Engineer: The target is a DUF4355 domain-containing protein: MELKKEQYTKQEVQEMLKGLNKQVADLTVNLTTATEKAKEIDTLKKDNLNNSIKVEMLKNGLDESLFDLVVSDDLEGSKTKITKLMDLQKKQKIDNSYKPNEHKNDDAYSVAEKNKDVEGMLKSKFSKLFQ

The starting nanobody, numbered sequentially along its chain, is: QVKLEESGGGLVQAGGSLRLSCAASGRTLSNYAVGWFRQTPGKERELVAAIMPGGGLTHYADSVKGRFTISRDNAKSTVYLQMNSLKPEDTAVYYCAAKLPSGPPPYWGPGTQVTVSS

Backbone model:
Amino acid sequence: MELKKEQYTKQEVQEMLKGLNKQVADLTVNLTTATEKAKEIDTLKKDNLNNSIKVEMLKNGLDESLFDLVVSDDLEGSKTKITKLMDLQKKQKIDNSYKPNEHKNDDAYSVAEKNKDVEGMLKSKFSKLFQ
Amino acid sequence: QVKLEESGGGLVQAGGSLRLSCAASGRTLSNYAVGWFRQTPGKERELVAAIMPGGGLTHYADSVKGRFTISRDNAKSTVYLQMNSLKPEDTAVYYCAAKLPSGPPPYWGPGTQVTVSS
Repeated sequence: MELKKEQYTKQEVQEMLKGLNKQVADLTVNLTTATEKAKEIDTLKKDNLNNSIKVEMLKNGLDESLFDLVVSDDLEGSKTKITKLMDLQKKQKIDNSYKPNEHKNDDAYSVAEKNKDVEGMLKSKFSKLFQ
Repeated sequence: QVKLEESGGGLVQAGGSLRLSCAASGRTLSNYAVGWFRQTPGKERELVAAIMPGGGLTHYADSVKGRFTISRDNAKSTVYLQMNSLKPEDTAVYYCAAKLPSGPPPYWGPGTQVTVSS
């Protein structure tokens, strides 16, 4: 609002205030509406991400109870965690079965380091489940 | 209500083996996380081994790694604890616990005694 005179009548000031009050009311309604829509969008994004993670778990044969171990801020982060659990599951199957000398040229140190991290998460998960 | 029953406990000499079984009355354990715990008098109950539903991801206490194996037989609705190379320190009451991950608190069996003599 631009002031064009040095002096205004009481009626002129009252009209200006009425106009400003209407603008504030309109902006308040718009803000409320936008805030509620933003909450709906956040909920839908979270649901979509969670469902996508569950689909990836299903594709890899992981039980849904492991969801809290693989959840991440995005699907790619969750896929990485799913891969770590799959690697551990493969290792546990190999350790439970006898296998002749088969050379793998993979970095054994790197694999052992990955498995220690996931094993710690599993230990914590089981501790919580049985408390 | 889920009612668990352990079996397979007993007396065994050091270096021997036992297999414990855990089953629920008229119900499968396939959707349950199952844990084997043990307790000696005057000590807190210790998690020995546990298995997740589905793919069978497992966890073992350091004191039993390489000697004990937890497994699931979906056809018989039974969870096993194979205990090899037993030591006198393994003497305890062994309890089976079953937890539906998002469900009620865990169900516990009455326990089975395992005694390892030297």

Analyst: All structures and binding effects here are computed, not measured.

Engineer: Binder A50 and L57 sit in CDR2, with A50 touching target F126 and L57 touching L66, L85, L88, Q89 and L122. Does the A50M+L57V mutant still hold on as well?

Analyst: No, its predicted hold is far weaker. No reliable pose emerges, so contacts cannot tell us which replacement is responsible.

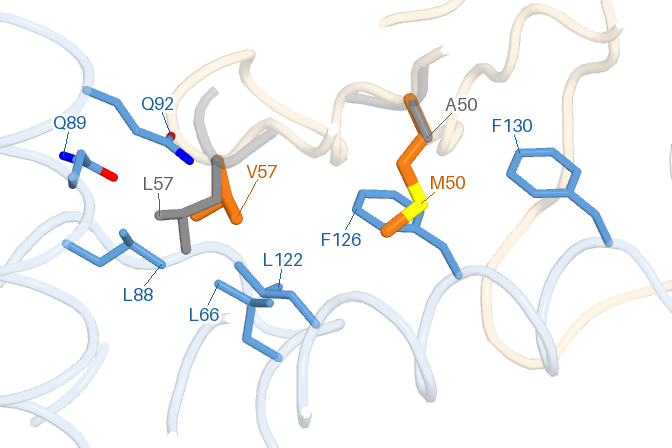
A50M+L57V is overlaid on the earlier pose, with old side chains gray, new ones orange and target residues, including L88 and F126, blue. The close-ups each come from a single predicted structure, whose polar contacts are dashed; a bond that most other predictions lack is treated as absent in the text.

Engineer: Binder P53 in CDR2 rests against target D63. Does P53Q make the association less stable?

Analyst: Yes, predicted stability falls sharply. The mutant's placement is uncertain; perhaps proline's rigid ring maintains the loop's shape.

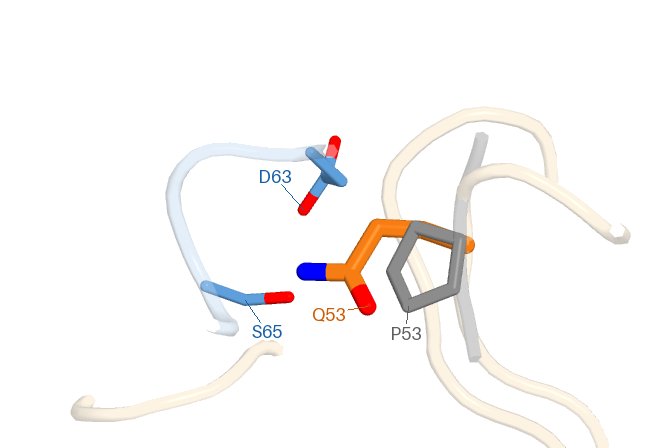
P53Q is overlaid on the earlier pose beside target D63 and S65.

Engineer: Binder G55 in CDR2 only grazes target G61 and Q89. Is G55S bad news for binding?

Analyst: No, good news: predicted binding rises, making this the best design so far. Serine hydrogen-bonds to target D63 and, through its backbone, to Q89. These bonds probably outweigh binder P53's lost contact with D63.

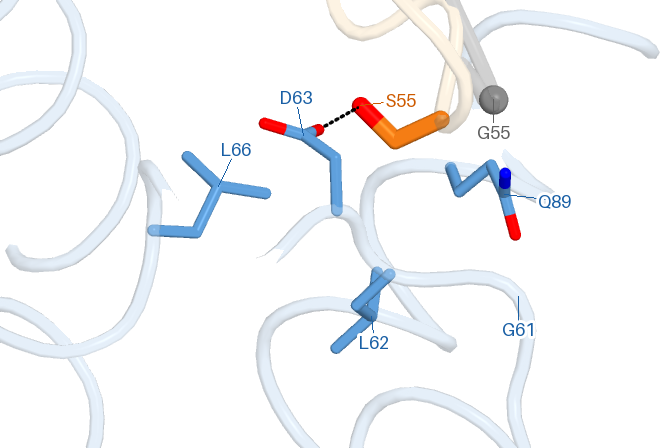
G55S is shown with target G61, D63 and Q89.

Engineer: Binder L57 now touches target L88, Q89 and L122. Does L57I hold on as well?

Analyst: No, it is predicted to hold less well. Isoleucine meets target L62, L66, L85 and Q89, while binder S55 loses its bonds to D63 and Q89 and gains one to G61. Branching nearer the backbone may shift the loop.

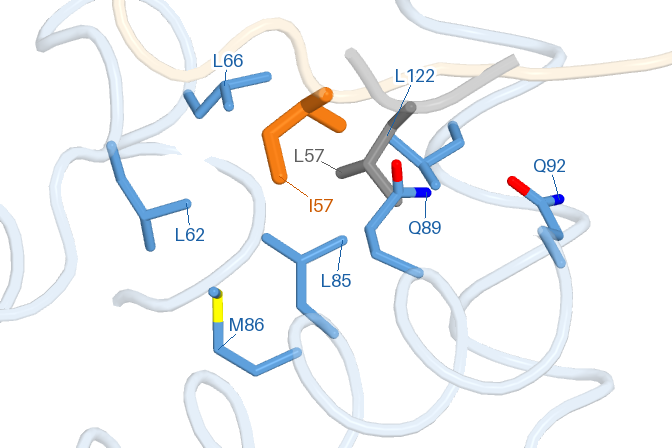
L57I is shown with target L62, L66, L85 and Q89.

Engineer: In the binder's CDR2, G54 has no steady partner, while T58 hydrogen-bonds to target Q92 through backbone and side chain. Does G54R+T58L destabilize the association?

Analyst: No, the modelled association is more stable, and both replacements join G55S in the best design so far. L58 keeps the backbone bond and lies against target Q92, while R54 just brushes G61 and D63. Leucine's packing may help, but neither replacement is tested alone.

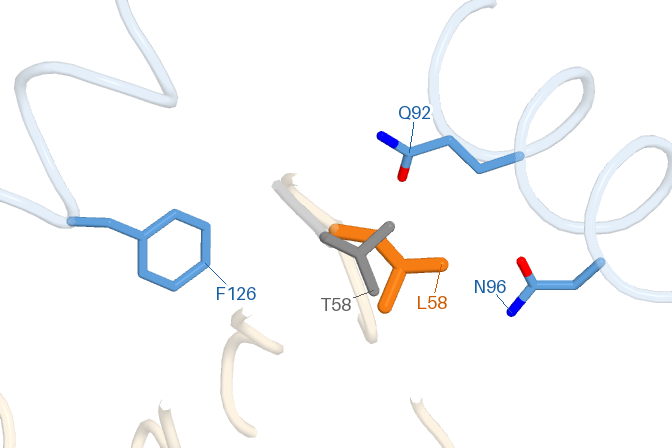
T58L is shown with target Q92 and N96.

Engineer: Binder A50 touches target F126, and A98 in CDR3 skims F130. Is A50Y+A98Q bad news?

Analyst: Yes, predicted binding suffers badly. Y50 touches target L122, K123 and F126, hydrogen-bonding to the backbone of the first two, while Q98 stays peripheral. However, binder M52 loses target L66 and L129, and binder H59 loses F126. The ring may displace its neighbours, though Q98 could also contribute.

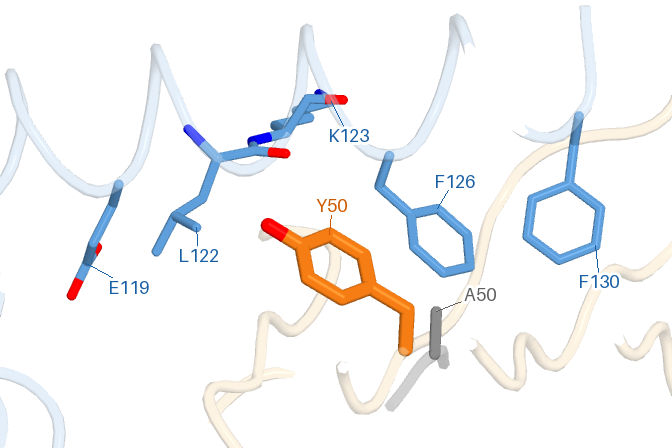
A50Y is shown with target L122, K123 and F126.

Engineer: Binder L57 lies against target L88, Q89 and L122. Does L57V alone preserve the hold?

Analyst: No, the predicted hold is far weaker. Valine trades target L88 for L66, and binder S55 loses its backbone bond to Q89. Valine is probably too short to fill leucine's place.

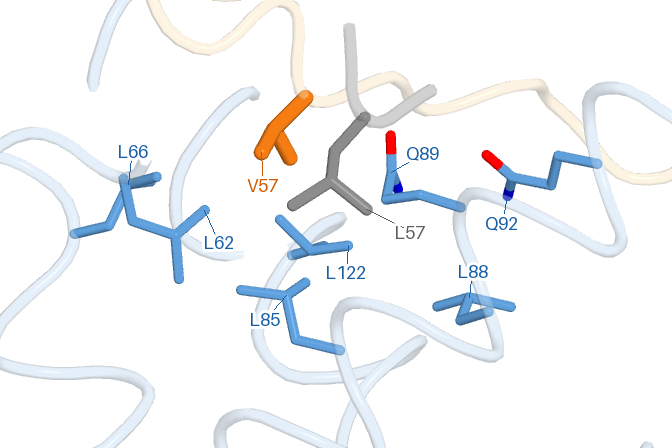
L57V is shown with target L66, L88, Q89 and L122.

Engineer: Binder K99 in CDR3 lies along target L129 and F130. Does K99M make the association less stable?

Analyst: Yes, much less stable in the prediction, with no dependable pose. Methionine would seem to suit these hydrophobic partners, so the contacts do not explain the loss.

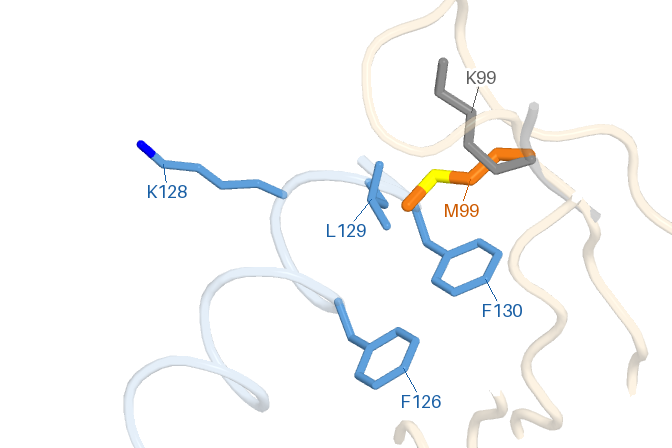
K99M is overlaid on the earlier pose near target L129 and F130.

Engineer: Binder G35 in CDR1 grazes target F130, while L58 touches Q92 and bonds to it through the backbone. Is G35D+L58E bad news?

Analyst: Yes, computed binding drops steeply, and the mutant cannot be placed reliably. A charge beside target F130 could be costly, but either acidic replacement may be responsible.

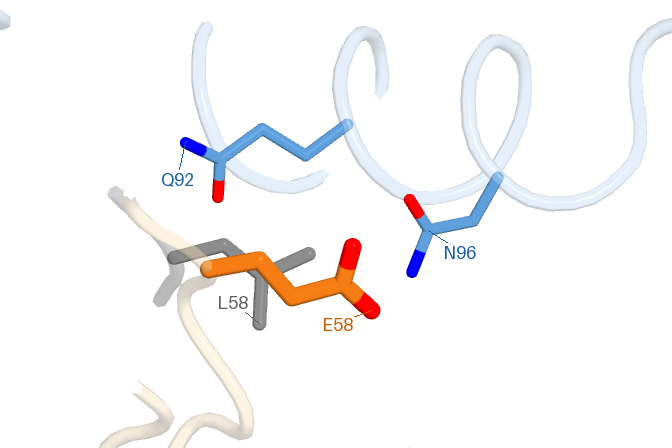
L58E is overlaid on the earlier pose near target Q92 and N96.

Engineer: Binder V34 in CDR1 hardly reaches target F130, while L57 meets L88, Q89 and L122. Does V34I+L57D hold on as well?

Analyst: No, it is expected to hold far less well. Its pose is unresolved. Burying aspartate among leucines is a plausible cause, although V34I's share is unknown.

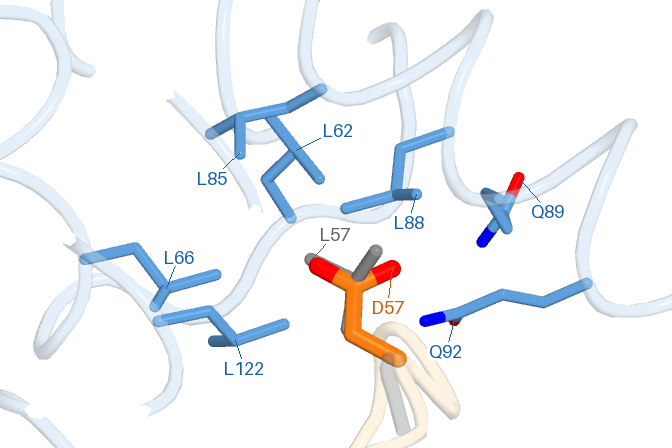
L57D is overlaid on the earlier pose near target L88, Q89 and L122.

Engineer: Does L57Y, replacing that same leucine against target L88, Q89 and L122, destabilize the association?

Analyst: Yes, predicted stability is far lower. There are no trustworthy new contacts to read, but tyrosine may be too bulky here.

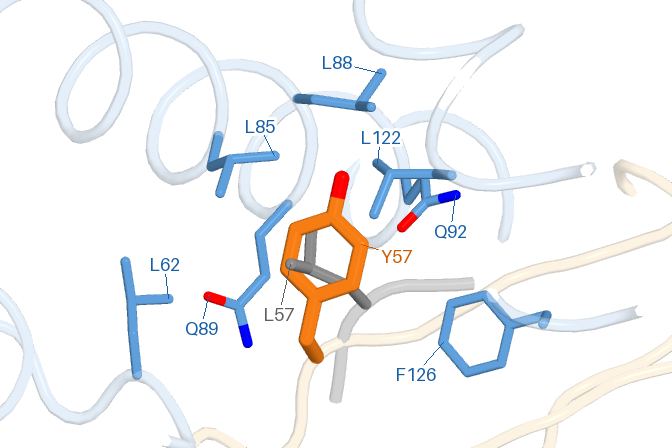
L57Y is shown with target L85, L88, Q89 and L122.

Engineer: Binder A50 presents a methyl group to target F126. Is A50I bad news?

Analyst: Yes, predicted binding suffers. Isoleucine keeps target F126 and adds F130, which binder A33 also reaches. Added contact is no guarantee of improvement; this spot may accommodate a small residue more comfortably.

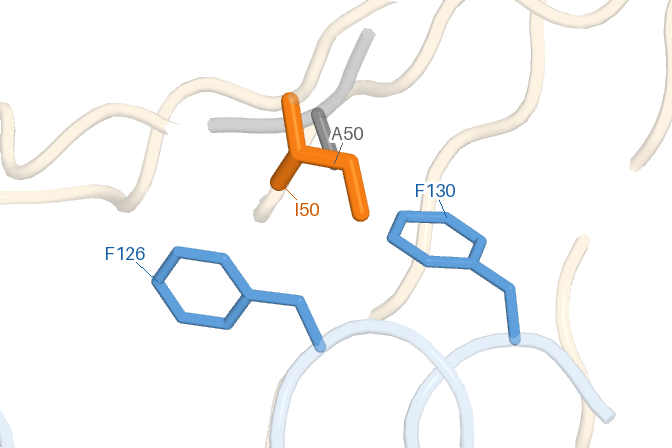
A50I is shown with target F126 and F130.

Engineer: Binder G35 makes only glancing contact with target F130. Does the G35I mutant hold on as well?

Analyst: No, its computed hold is far poorer, with no clear binding arrangement. As in the mutant containing G35D, there may be no room for the added side chain.

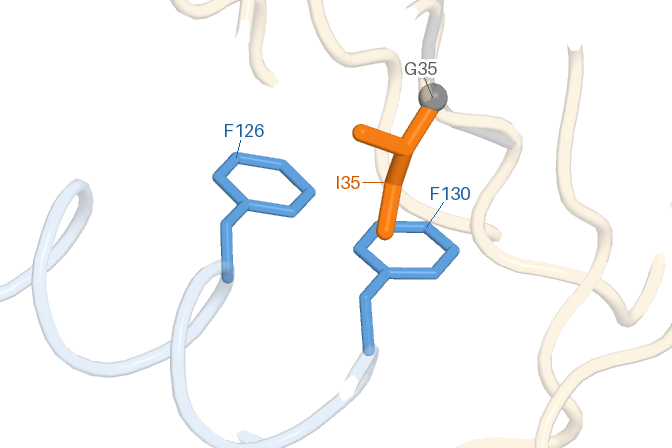
G35I is overlaid on the earlier pose near target F126 and F130.

Engineer: Binder S55 touches target L62 and bonds to Q89 through its backbone, while L57 meets L88, Q89 and L122. Does S55T+L57Q make the association less stable?

Analyst: Yes, the predicted loss is large, and the pose is uncertain. Polar glutamine may suit the target's leucines poorly, or threonine's extra methyl may crowd the loop.

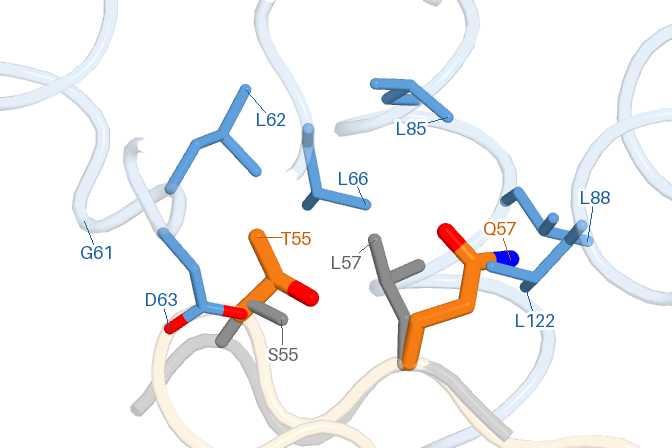
S55T+L57Q is overlaid on the earlier pose near target L62, D63 and L88.

Engineer: With binder L57 against target L88, Q89 and L122, is L57F bad news?

Analyst: Yes, modelled binding suffers greatly. Phenylalanine touches target L85, Q89 and L122 but misses L88. Binder S55 loses its backbone bond to Q89, and binder L58 switches from Q92 to Q89. The ring probably displaces the loop, suggesting that shape matters alongside hydrophobicity.

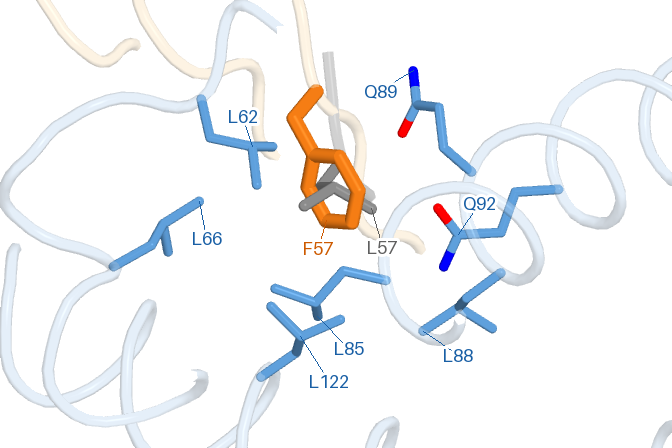
L57F is shown with target L85, Q89, Q92 and L122.

Engineer: Binder L58 touches and hydrogen-bonds to target Q92, and P106 in CDR3 rests on F130. Does L58M+P106G hold on as well?

Analyst: Yes, and even better by prediction, so both replacements are kept. M58 retains the contact and backbone bond with target Q92 and also reaches N96, while G106 has no steady partner. Binder M52 gains target D63, and binder R54 settles against G61 and bonds to D63 through its backbone. Methionine's reach or glycine's flexibility may help; their effects cannot be separated.

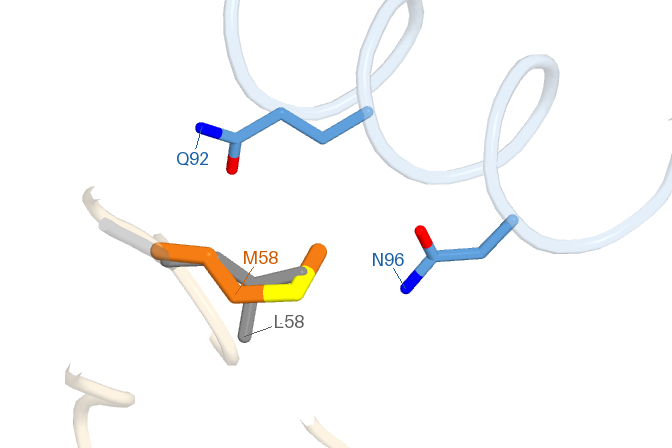
L58M is shown with target Q92 and N96.

Engineer: Which design is best overall?

Analyst: It carries G54R+G55S+T58M+P106G, has a confidently modelled interface and is predicted to bind far better than the start: QVKLEESGGGLVQAGGSLRLSCAASGRTLSNYAVGWFRQTPGKERELVAAIMPRSGLMHYADSVKGRFTISRDNAKSTVYLQMNSLKPEDTAVYYCAAKLPSGPPGYWGPGTQVTVSS

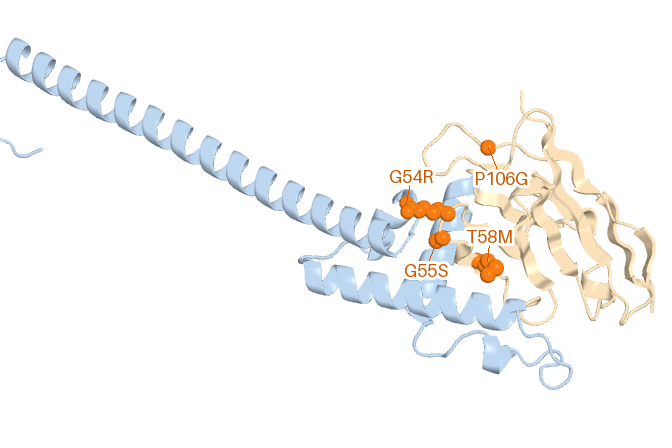
The final complex shows the target in pale blue, the binder in pale orange and side chains changed from the start as orange spheres.

Engineer: What does this target want from a binder?

Analyst: The predictions favor a close fit to its hydrophobic helices, with hydrogen bonds alongside. Binder F37, A97 and K99 surround target F130, while binder A50, M52 and H59 cover F126. At binder position 57, leucine meets target L85, L88 and Q89 and outperforms every alternative tried.

Serine at binder position 55, bonding to target D63 and Q89, gives the only predicted gain traceable to one replacement. The best design also has arginine at 54 beside target G61 and D63, methionine at 58 against Q92 and N96, and glycine at 106, though each comes from a paired mutant. In the binder's framework, K65 forms a salt bridge with target E119, and T69 touches N96.

The predictions favor keeping binder G35 and A50 small and leaving P53 and K99 in place. They argue against shorter, beta-branched or aromatic side chains at 57 and, less conclusively, against polar ones there or acidic ones at 35 and 58.